# Editing an antibody Fv against a Streptosporangiaceae helix-turn-helix protein

The antibody covered a highly charged surface on a helix-turn-helix protein from Streptosporangiaceae. Its light chain (LC) lay mainly along a helix near the target's N-terminus, and its heavy chain (HC) over a loop and flanking helices toward the C-terminus.

Target sequence: MPPTIRLRDGADERLKKAFALDTDTALANHIGVDQGHYSRILNGRTSPGPSFQARLLIAAEKLGIDFYDLFEVVPDPDLQDT

Starting Fv: VH: QVQLVQSGAEVKKPGSSVKVSCKASGYTSIVINIHWVRQAPGQGLEWMGWINLYSGYSQYNEKFKGRVTITADKSTSTAYMELSSLRSEDTAVYYCARLNQLSNYWGQGTTVTVSS VL: DIQMTQSPSSLSASVGDRVTITCKASQNILTFLAWYQQKPGKAPKSLISSASRLQSGVPSRFSGSGSGTDFTLTISSLQPEDFATYFCQQRFYPPWTFGQGTKVEIK

Structure prediction before any mutation:
Amino acid sequence: MPPTIRLRDGADERLKKAFALDTDTALANHIGVDQGHYSRILNGRTSPGPSFQARLLIAAEKLGIDFYDLFEVVPDPDLQDT
Amino acid sequence: QVQLVQSGAEVKKPGSSVKVSCKASGYTSIVINIHWVRQAPGQGLEWMGWINLYSGYSQYNEKFKGRVTITADKSTSTAYMELSSLRSEDTAVYYCARLNQLSNYWGQGTTVTVSS
Amino acid sequence: DIQMTQSPSSLSASVGDRVTITCKASQNILTFLAWYQQKPGKAPKSLISSASRLQSGVPSRFSGSGSGTDFTLTISSLQPEDFATYFCQQRFYPPWTFGQGTKVEIK
């Protein structure tokens, strides 16, 4: 499998709590992404694409964090899942 | 490997200003966010603020707002911290740092001494 | 601002002892807590990120645990080179406040 990017564990909870948002739907609306697409990224079924990455980074800028606080590079996702 | 290299030590009089530089260099040079942290002699660490080197977005600890200015020059990958209206309490070592969940790099520190 | 309170402020221990340092946040910071080691005249060295993620090159005798408001740094078998001051830092929301520090002295 080629390398991929995943949303880092706990990034969604961090953003919900930091922005006082109660639900995944509220956070998806806050960052301007489709709720269904967001849900698939959260549960690991879809890798976050460039648009998702950009939207999340913009929304999270004021927290003083960067790409490696929100995402991780998975060089071989098959090995890492086992 | 990323390195953060800071400008040299400074001796200042009360009421003056100091400007410390922090140049990011090294193997990848992918430093985006720079944080500033100070430590007075025998004291703990105190977060002063941060800047995004490319967007210029910055935030300051409210304690220092009005006296601290953090700027960046992305063409040289350098951040600057300027502290004005210096007091003896501002005598400290000033660090720049790149901090995230994956990797953390600290500058060597810049000693600023404020004495009359 | 989120306040970080460490305990103890100092301790003395012998080589080989198990050392535990605690850090309490004034509000829920999930797991966004870092630990640092600092020796006199040196910049802080990152030990732990995300409450429990050991940084590259850090000996396995160091471990971190906790979530929410209560966090612990443990040194399972204290070594002579572990004489230092240890700081926690929350990275949940700016300002990224530090604990007051814990000085570990070798008996």

Numbering is sequential along each chain, not by an antibody scheme. Every structure and binding effect described here was predicted by computation, not measured. Each trial was compared with the parent, the best design up to that point.

At the start, the HC CDR loops met target residues E61, K62, G64, I65, D66, Y68 and D69, as well as R8. The LC loops met E13, R14, K17, A18 and L63.

## 1. HC N52D

HC N52, in CDR-H2, only grazed target E61. With aspartate there, the design was a poorer predicted binder. The edit set a negative charge beside the E61 carboxylate, and repulsion was the likely cost.

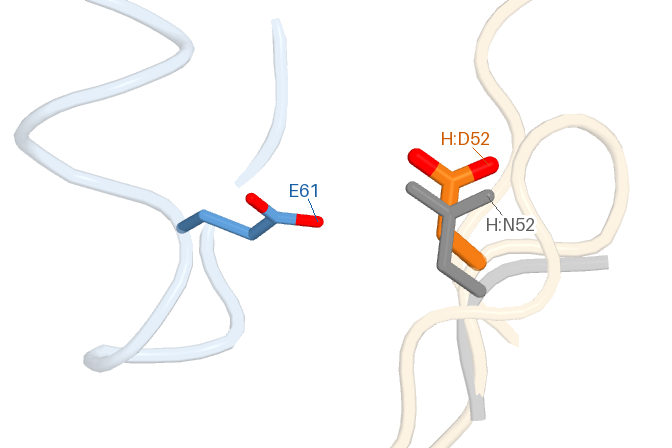
HC N52D beside target E61, with the old side chain in gray, the new one in orange and the target's residues in blue. Throughout, dashed lines are the polar contacts of just the one model drawn; only those that persist from model to model count as bonds in the text.

## 2. LC N28S

Serine replaced LC N28, a CDR-L1 residue resting against target K17. The score was essentially unchanged, and the parent was kept. The shorter side chain hardly reached K17, suggesting that this contact had contributed little.

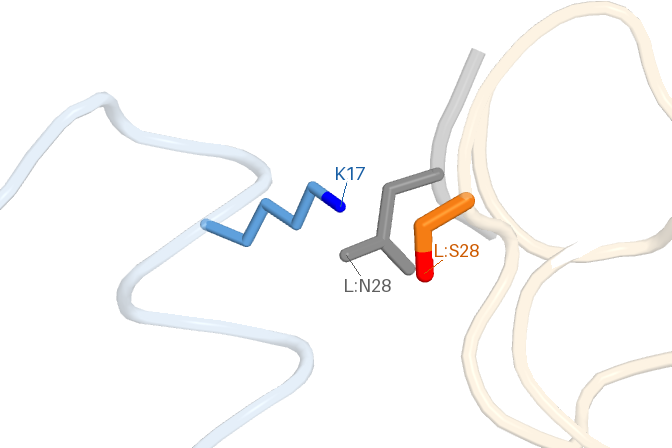
LC N28S with target K17.

## 3. HC L102Y, LC F32D and LC P94L

In the parent, HC L102 lay against target Y68, LC F32 against R14 and LC P94 against L63. The triple variant was inferior by the score. HC Y102 added a hydrogen bond to R8, LC D32 formed a salt bridge with R14, and LC L94 stayed on L63. However, HC Q101 lost its packing against D69, and LC L30 left E13. These losses may have outweighed the new polar contacts, though no edit could be singled out.

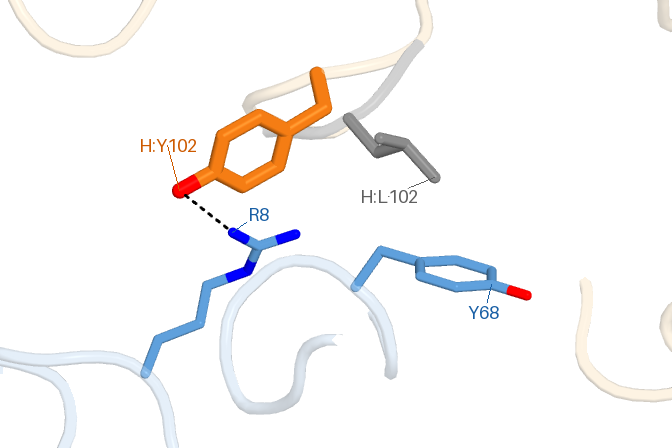
HC L102Y with target R8 and Y68.

## 4. HC Q59W, LC F32E and LC R91Y

HC Q59 brushed target K62, LC F32 packed against R14, and the backbone of LC R91 hydrogen-bonded to R14. Changing all three gave a far poorer predicted binder. The complex could not be modelled with confidence, so the new contacts were unknown. Two edits lay next to R14, making disruption there one possibility.

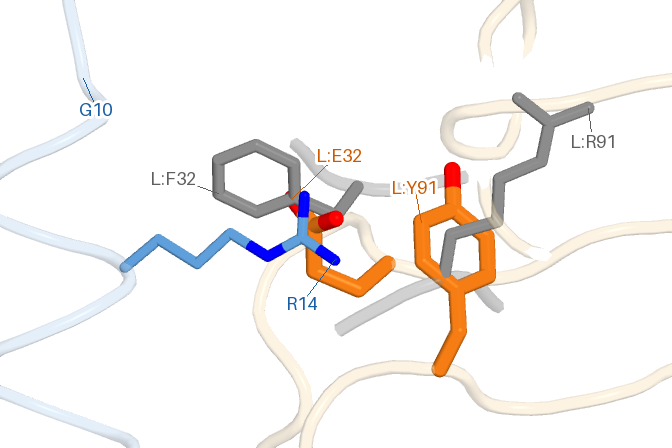
LC F32E and R91Y with target G10 and R14.

## 5. HC N100K

HC N100, in CDR-H3, hydrogen-bonded to target D66 and sat against both D66 and Y68. The lysine variant was markedly inferior by the score. No reliable binding arrangement emerged. Although a positive charge might seem suited to D66, the site probably depended on the short reach and hydrogen-bonding geometry of asparagine.

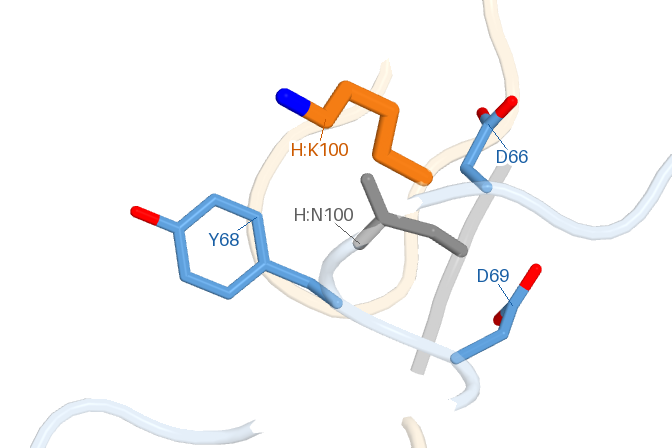
HC N100K with target D66, Y68 and D69.

## 6. HC Y57F

This edit removed the hydroxyl from HC Y57, whose side chain lay on target E61 and K62. Predicted binding stayed about level, and the parent remained. Phenylalanine preserved both contacts, so the hydroxyl appeared dispensable.

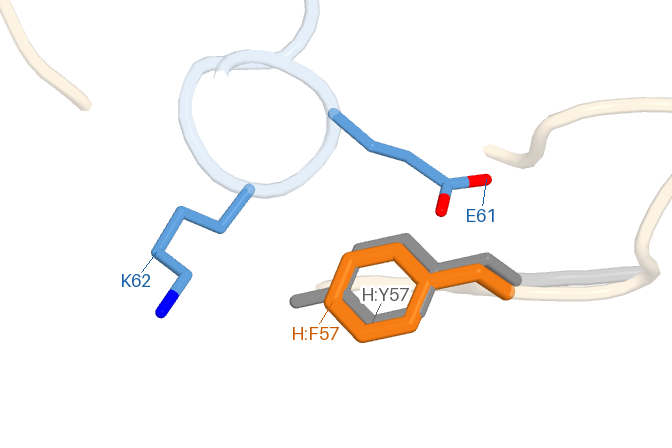
HC Y57F with target E61 and K62.

## 7. HC N33T

HC N33, in CDR-H1, made a hydrogen bond to the backbone of target I65. Threonine was comparable by the score and was not adopted. It lost that bond and only skimmed G64 and D66, implying that the bond was not essential with another small polar residue in place.

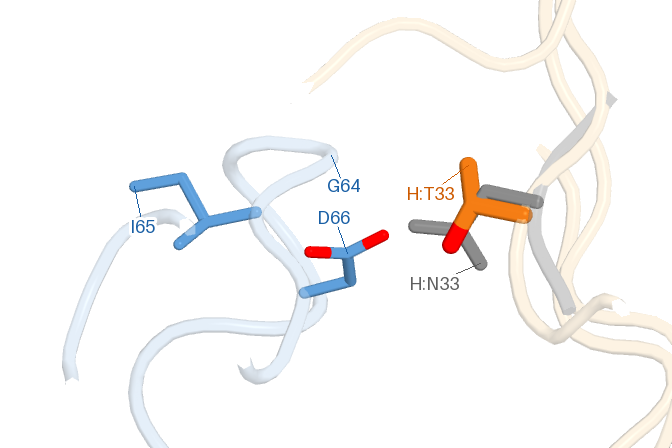
HC N33T with target G64, I65 and D66.

## 8. HC V31F, HC Y57H and HC L102G

HC V31 had no steady contact, whereas HC Y57 touched target E61 and K62 and HC L102 touched Y68. The combination was neither a better nor a poorer predicted binder, so the parent stood. HC F31 reached target L57, and HC H57 added a hydrogen bond to E61, while HC G102 gave up most of the Y68 contact. Gains and losses may have cancelled.

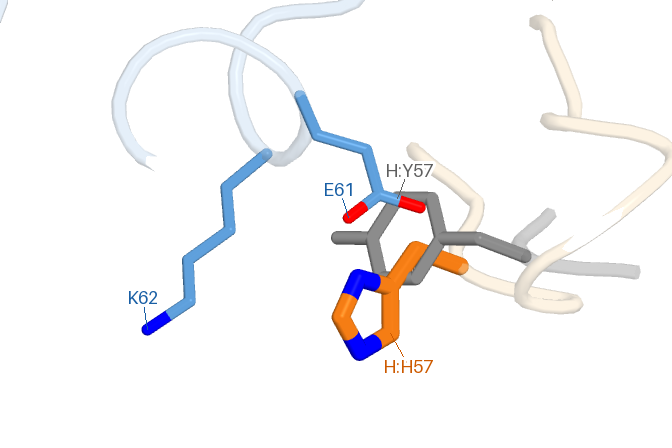
HC Y57H with target E61 and K62.

## 9. HC unchanged, LC W96Y

LC W96, in CDR-L3, made only glancing contact with target R14, L63, G64 and I65. Tyrosine produced a better predicted binder, which became the parent. It packed against L63 and hydrogen-bonded to that residue's backbone. The bond may have helped, but so may simply replacing the bulky indole with something smaller.

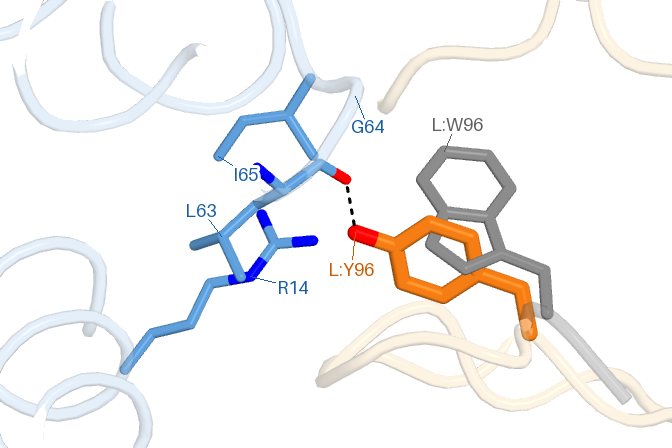
LC W96Y with target R14, L63, G64 and I65.

## 10. HC Q101K, LC L30H and LC F92E

HC Q101 lay against target R8 and D69, with a backbone hydrogen bond to D69. LC L30 touched E13, and LC F92 covered R14 and K17 while its backbone bonded to R14. By the score, the edited design was greatly inferior. Its placement on the target was too uncertain to interpret. Both chains had lost packing side chains at once, and their separate effects were unresolved.

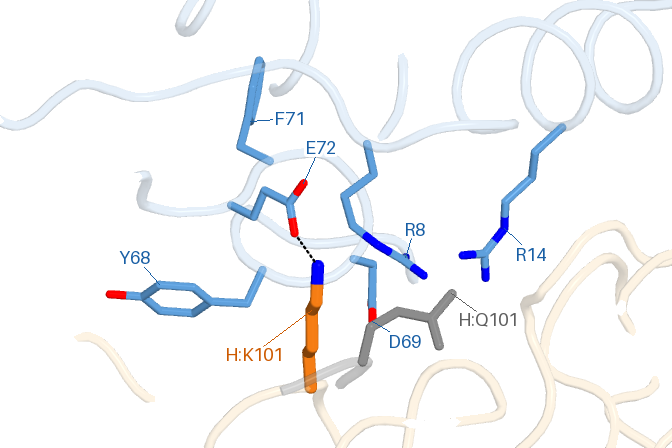
HC Q101K among target residues including R8, R14, Y68 and D69.

## 11. HC N33W, LC N28V and LC Y93A

HC N33 touched target G64 and bonded to the I65 backbone. LC N28 now had no steady contact, and LC Y93 rested on A18 and L63. The result was a much poorer predicted binder. HC W33 spread across E61, G64, I65 and D66, but its own backbone-directed bond was gone, as was one from HC H35 to G64. LC A93 scarcely reached K17, and LC P94 left L63. Tryptophan may have crowded the target loop, although the smaller residue at LC 93 could also have contributed.

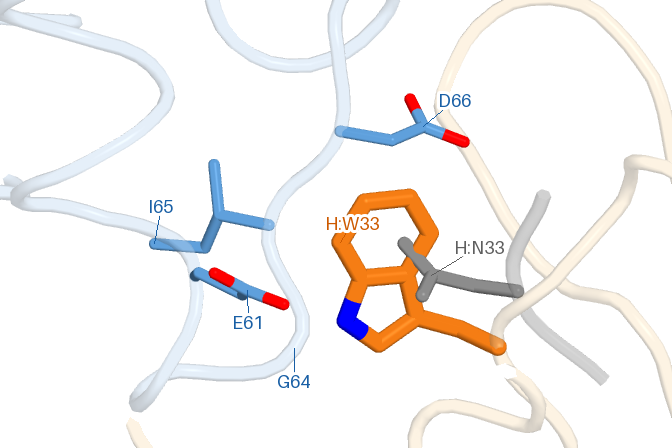
HC N33W with target E61, G64, I65 and D66.

## 12. HC R98H, LC F32D and LC S50E

HC R98 and LC S50 lay at the fringes of target D66 and R8, respectively, while LC F32 packed against G10 and R14. Together the edits proved inferior by the score. LC E50 gained a salt bridge with R8, and HC H98 remained marginal, but LC D32 had little contact with R14. The bond from HC N33 to I65 and the packing of HC Q101 on R8 also disappeared. Loss of the aromatic ring at LC 32 was a plausible, unisolated cause.

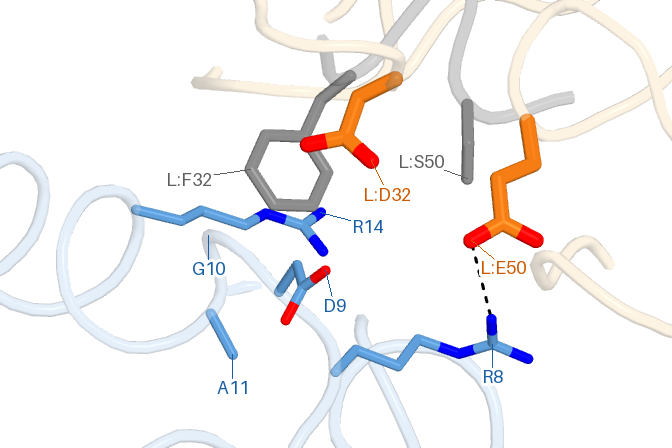
LC F32D and S50E with target R8, D9, G10, A11 and R14.

## 13. HC N52K, HC S55G and LC F92G

HC N52 grazed target E61, HC S55 hydrogen-bonded to it, and LC F92 covered R14 and K17. The variant was a poorer predicted binder. HC K52 formed a salt bridge with E61, but HC G55 lost contact. LC G92 kept only its backbone bond to R14, and LC Y93 left L63. The salt bridge and new backbone bonds elsewhere apparently did not compensate for the side chains removed.

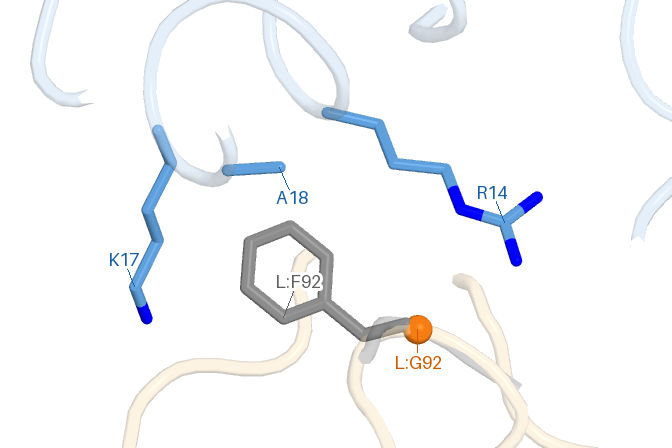
LC F92G with target R14, K17 and A18.

## 14. LC F32Y, LC P94E and LC Y96D

LC F32 lay on target G10 and R14. LC P94 and Y96 both packed against L63, with Y96 also bonded to its backbone. This design was superior by the score and became the parent. LC Y32 kept the ring contacts and added a hydrogen bond to the D69 backbone, and LC R91 gained a salt bridge with D69. LC E94 hardly touched L63, and LC D96 had no steady contact. Better engagement of D69 may have explained the gain, and the bond from LC Y96 was evidently not required.

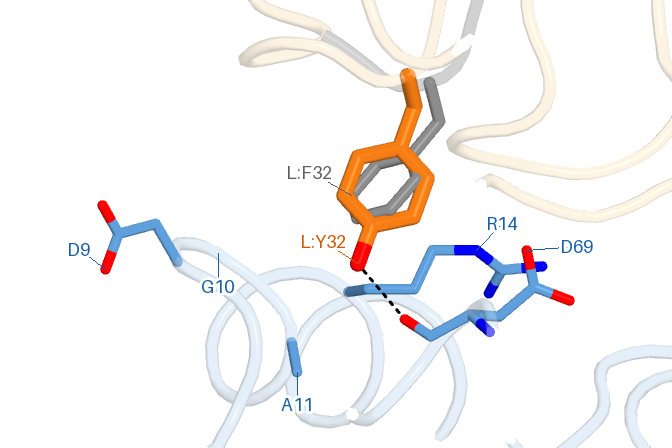
LC F32Y with target D9, G10, A11, R14 and D69.

## 15. HC V31L, HC I32A and LC D96Y

Of these residues, only HC I32 steadily touched the target, at D66. The three edits yielded a far poorer predicted binder. Neither HC L31 nor HC A32 held a contact, and the restored LC Y96 merely brushed R14 and L63 without regaining its bond. HC N33 switched its hydrogen bond from I65 to G64, and LC L30 left E13. A shift in CDR-H1 or a poorer fit for tyrosine in this parent could have been responsible.

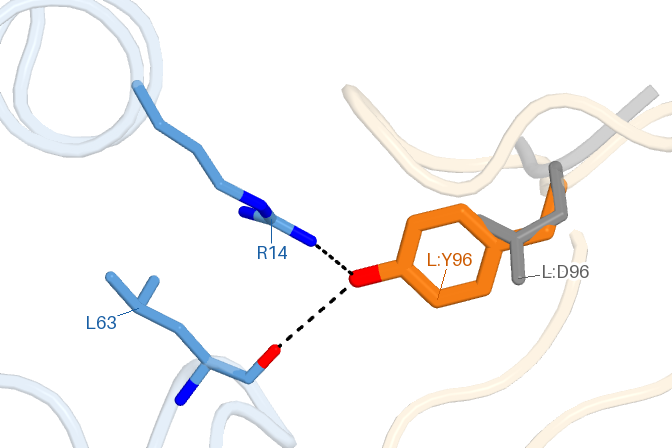
LC D96Y with target R14 and L63.

## 16. HC Q101H

HC Q101, in CDR-H3, packed against target R8 and D69 and bonded to D69 through its backbone. Histidine left the design far inferior by the score. It retained the backbone bond and the R8 contact but leaned on Y68 instead of D69, while HC R98 gained a salt bridge with D66. The rigid ring may have fitted less well than a flexible amide, though the contacts did not explain so large a drop.

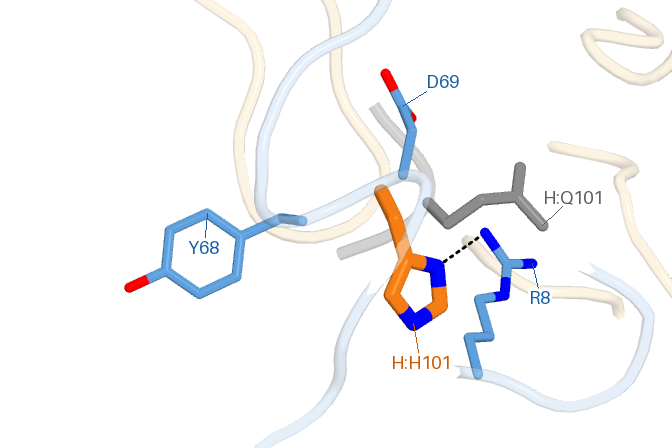
HC Q101H with target R8, Y68 and D69.

## 17. HC Y57I, LC R53S and LC E94P

HC Y57 lay across target E61 and K62, LC R53 had no steady contact, and LC E94 grazed L63. A poorer predicted binder resulted. HC I57 kept E61 but lost K62, neither new LC residue held a contact, and HC N33 again exchanged I65 for G64. Losing the ring against K62 may have mattered, as may losing the charge at LC 94.

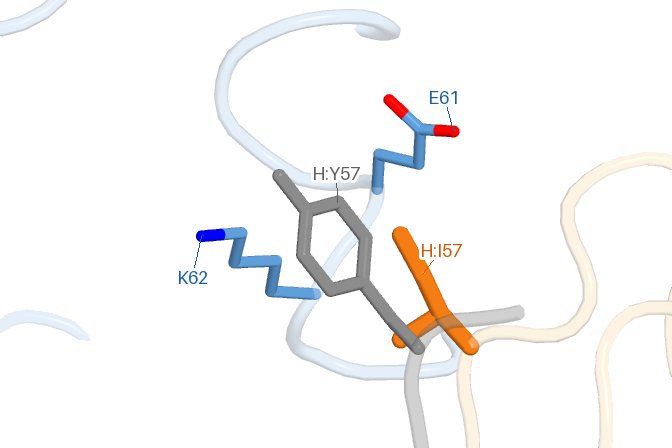
HC Y57I with target E61 and K62.

## 18. HC Y57W, LC Y32F and LC Y93D

HC Y57 touched target E61 and K62, and LC Y93 now rested on K17. LC Y32 covered G10 and R14 and bonded to the D69 backbone. The variant was superior by the score and was carried forward. HC W57 packed on K62 alone, and LC F32 kept its ring contacts without the hydrogen bond. LC D93 stayed against K17, with no salt bridge evident. A broader ring on one lysine and a negative charge near another may both have helped.

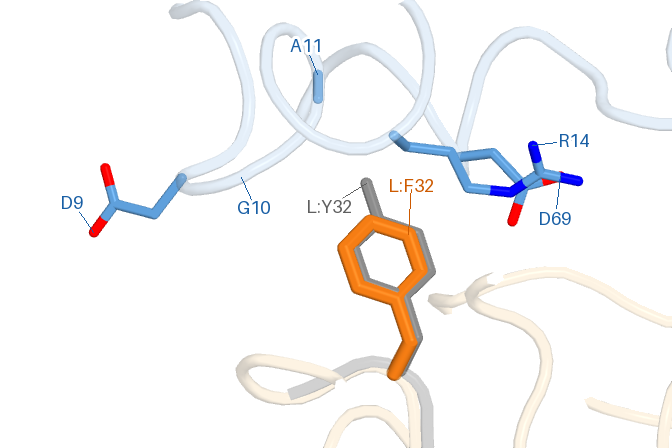
LC Y32F with target D9, G10, A11, R14 and D69.

## The resulting design and the target's preferences

The design from trial 18 was the best overall, a far better predicted binder than the starting Fv, with a confidently modelled interface. It carried HC Y57W and LC Y93D, P94E and W96D, while LC 32 had returned to phenylalanine.

Final Fv: VH: QVQLVQSGAEVKKPGSSVKVSCKASGYTSIVINIHWVRQAPGQGLEWMGWINLYSGWSQYNEKFKGRVTITADKSTSTAYMELSSLRSEDTAVYYCARLNQLSNYWGQGTTVTVSS VL: DIQMTQSPSSLSASVGDRVTITCKASQNILTFLAWYQQKPGKAPKSLISSASRLQSGVPSRFSGSGSGTDFTLTISSLQPEDFATYFCQQRFDEPDTFGQGTKVEIK

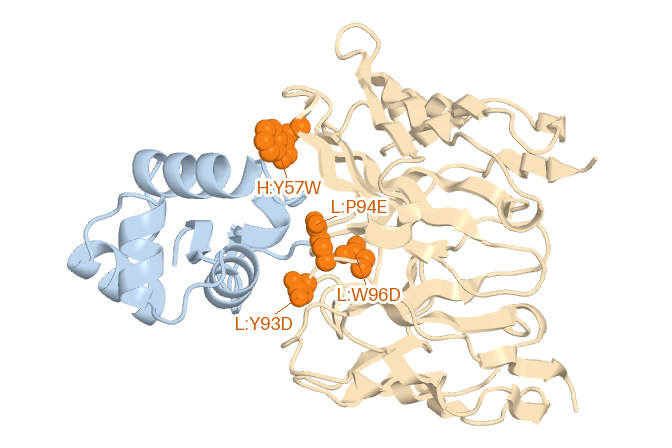
The whole final complex, with the target in pale blue, the binder in pale orange and side chains that differ from the start as orange spheres.

The predictions most clearly favored keeping the amides HC N100, on target D66 and Y68, and HC Q101, on R8 and D69. They were also consistent with a small polar residue at HC 33 facing the G64–I65 backbone, and with LC R91 bonding to R14 and pairing with D69. On evidence mostly from combined edits, they favored aromatic rings against the basic side chains: LC 32 on R14, LC 92 on R14 and K17, and HC 57 on K62. Acidic residues at LC 93, 94 and 96 accompanied improvements, although none was tested alone.

The predictions argued against lysine at HC 100, histidine at HC 101 and aspartate at HC 52 beside target E61. Less directly, they disfavored bulk at HC 33 and the removal of either LC ring from R14, even in exchange for a salt bridge.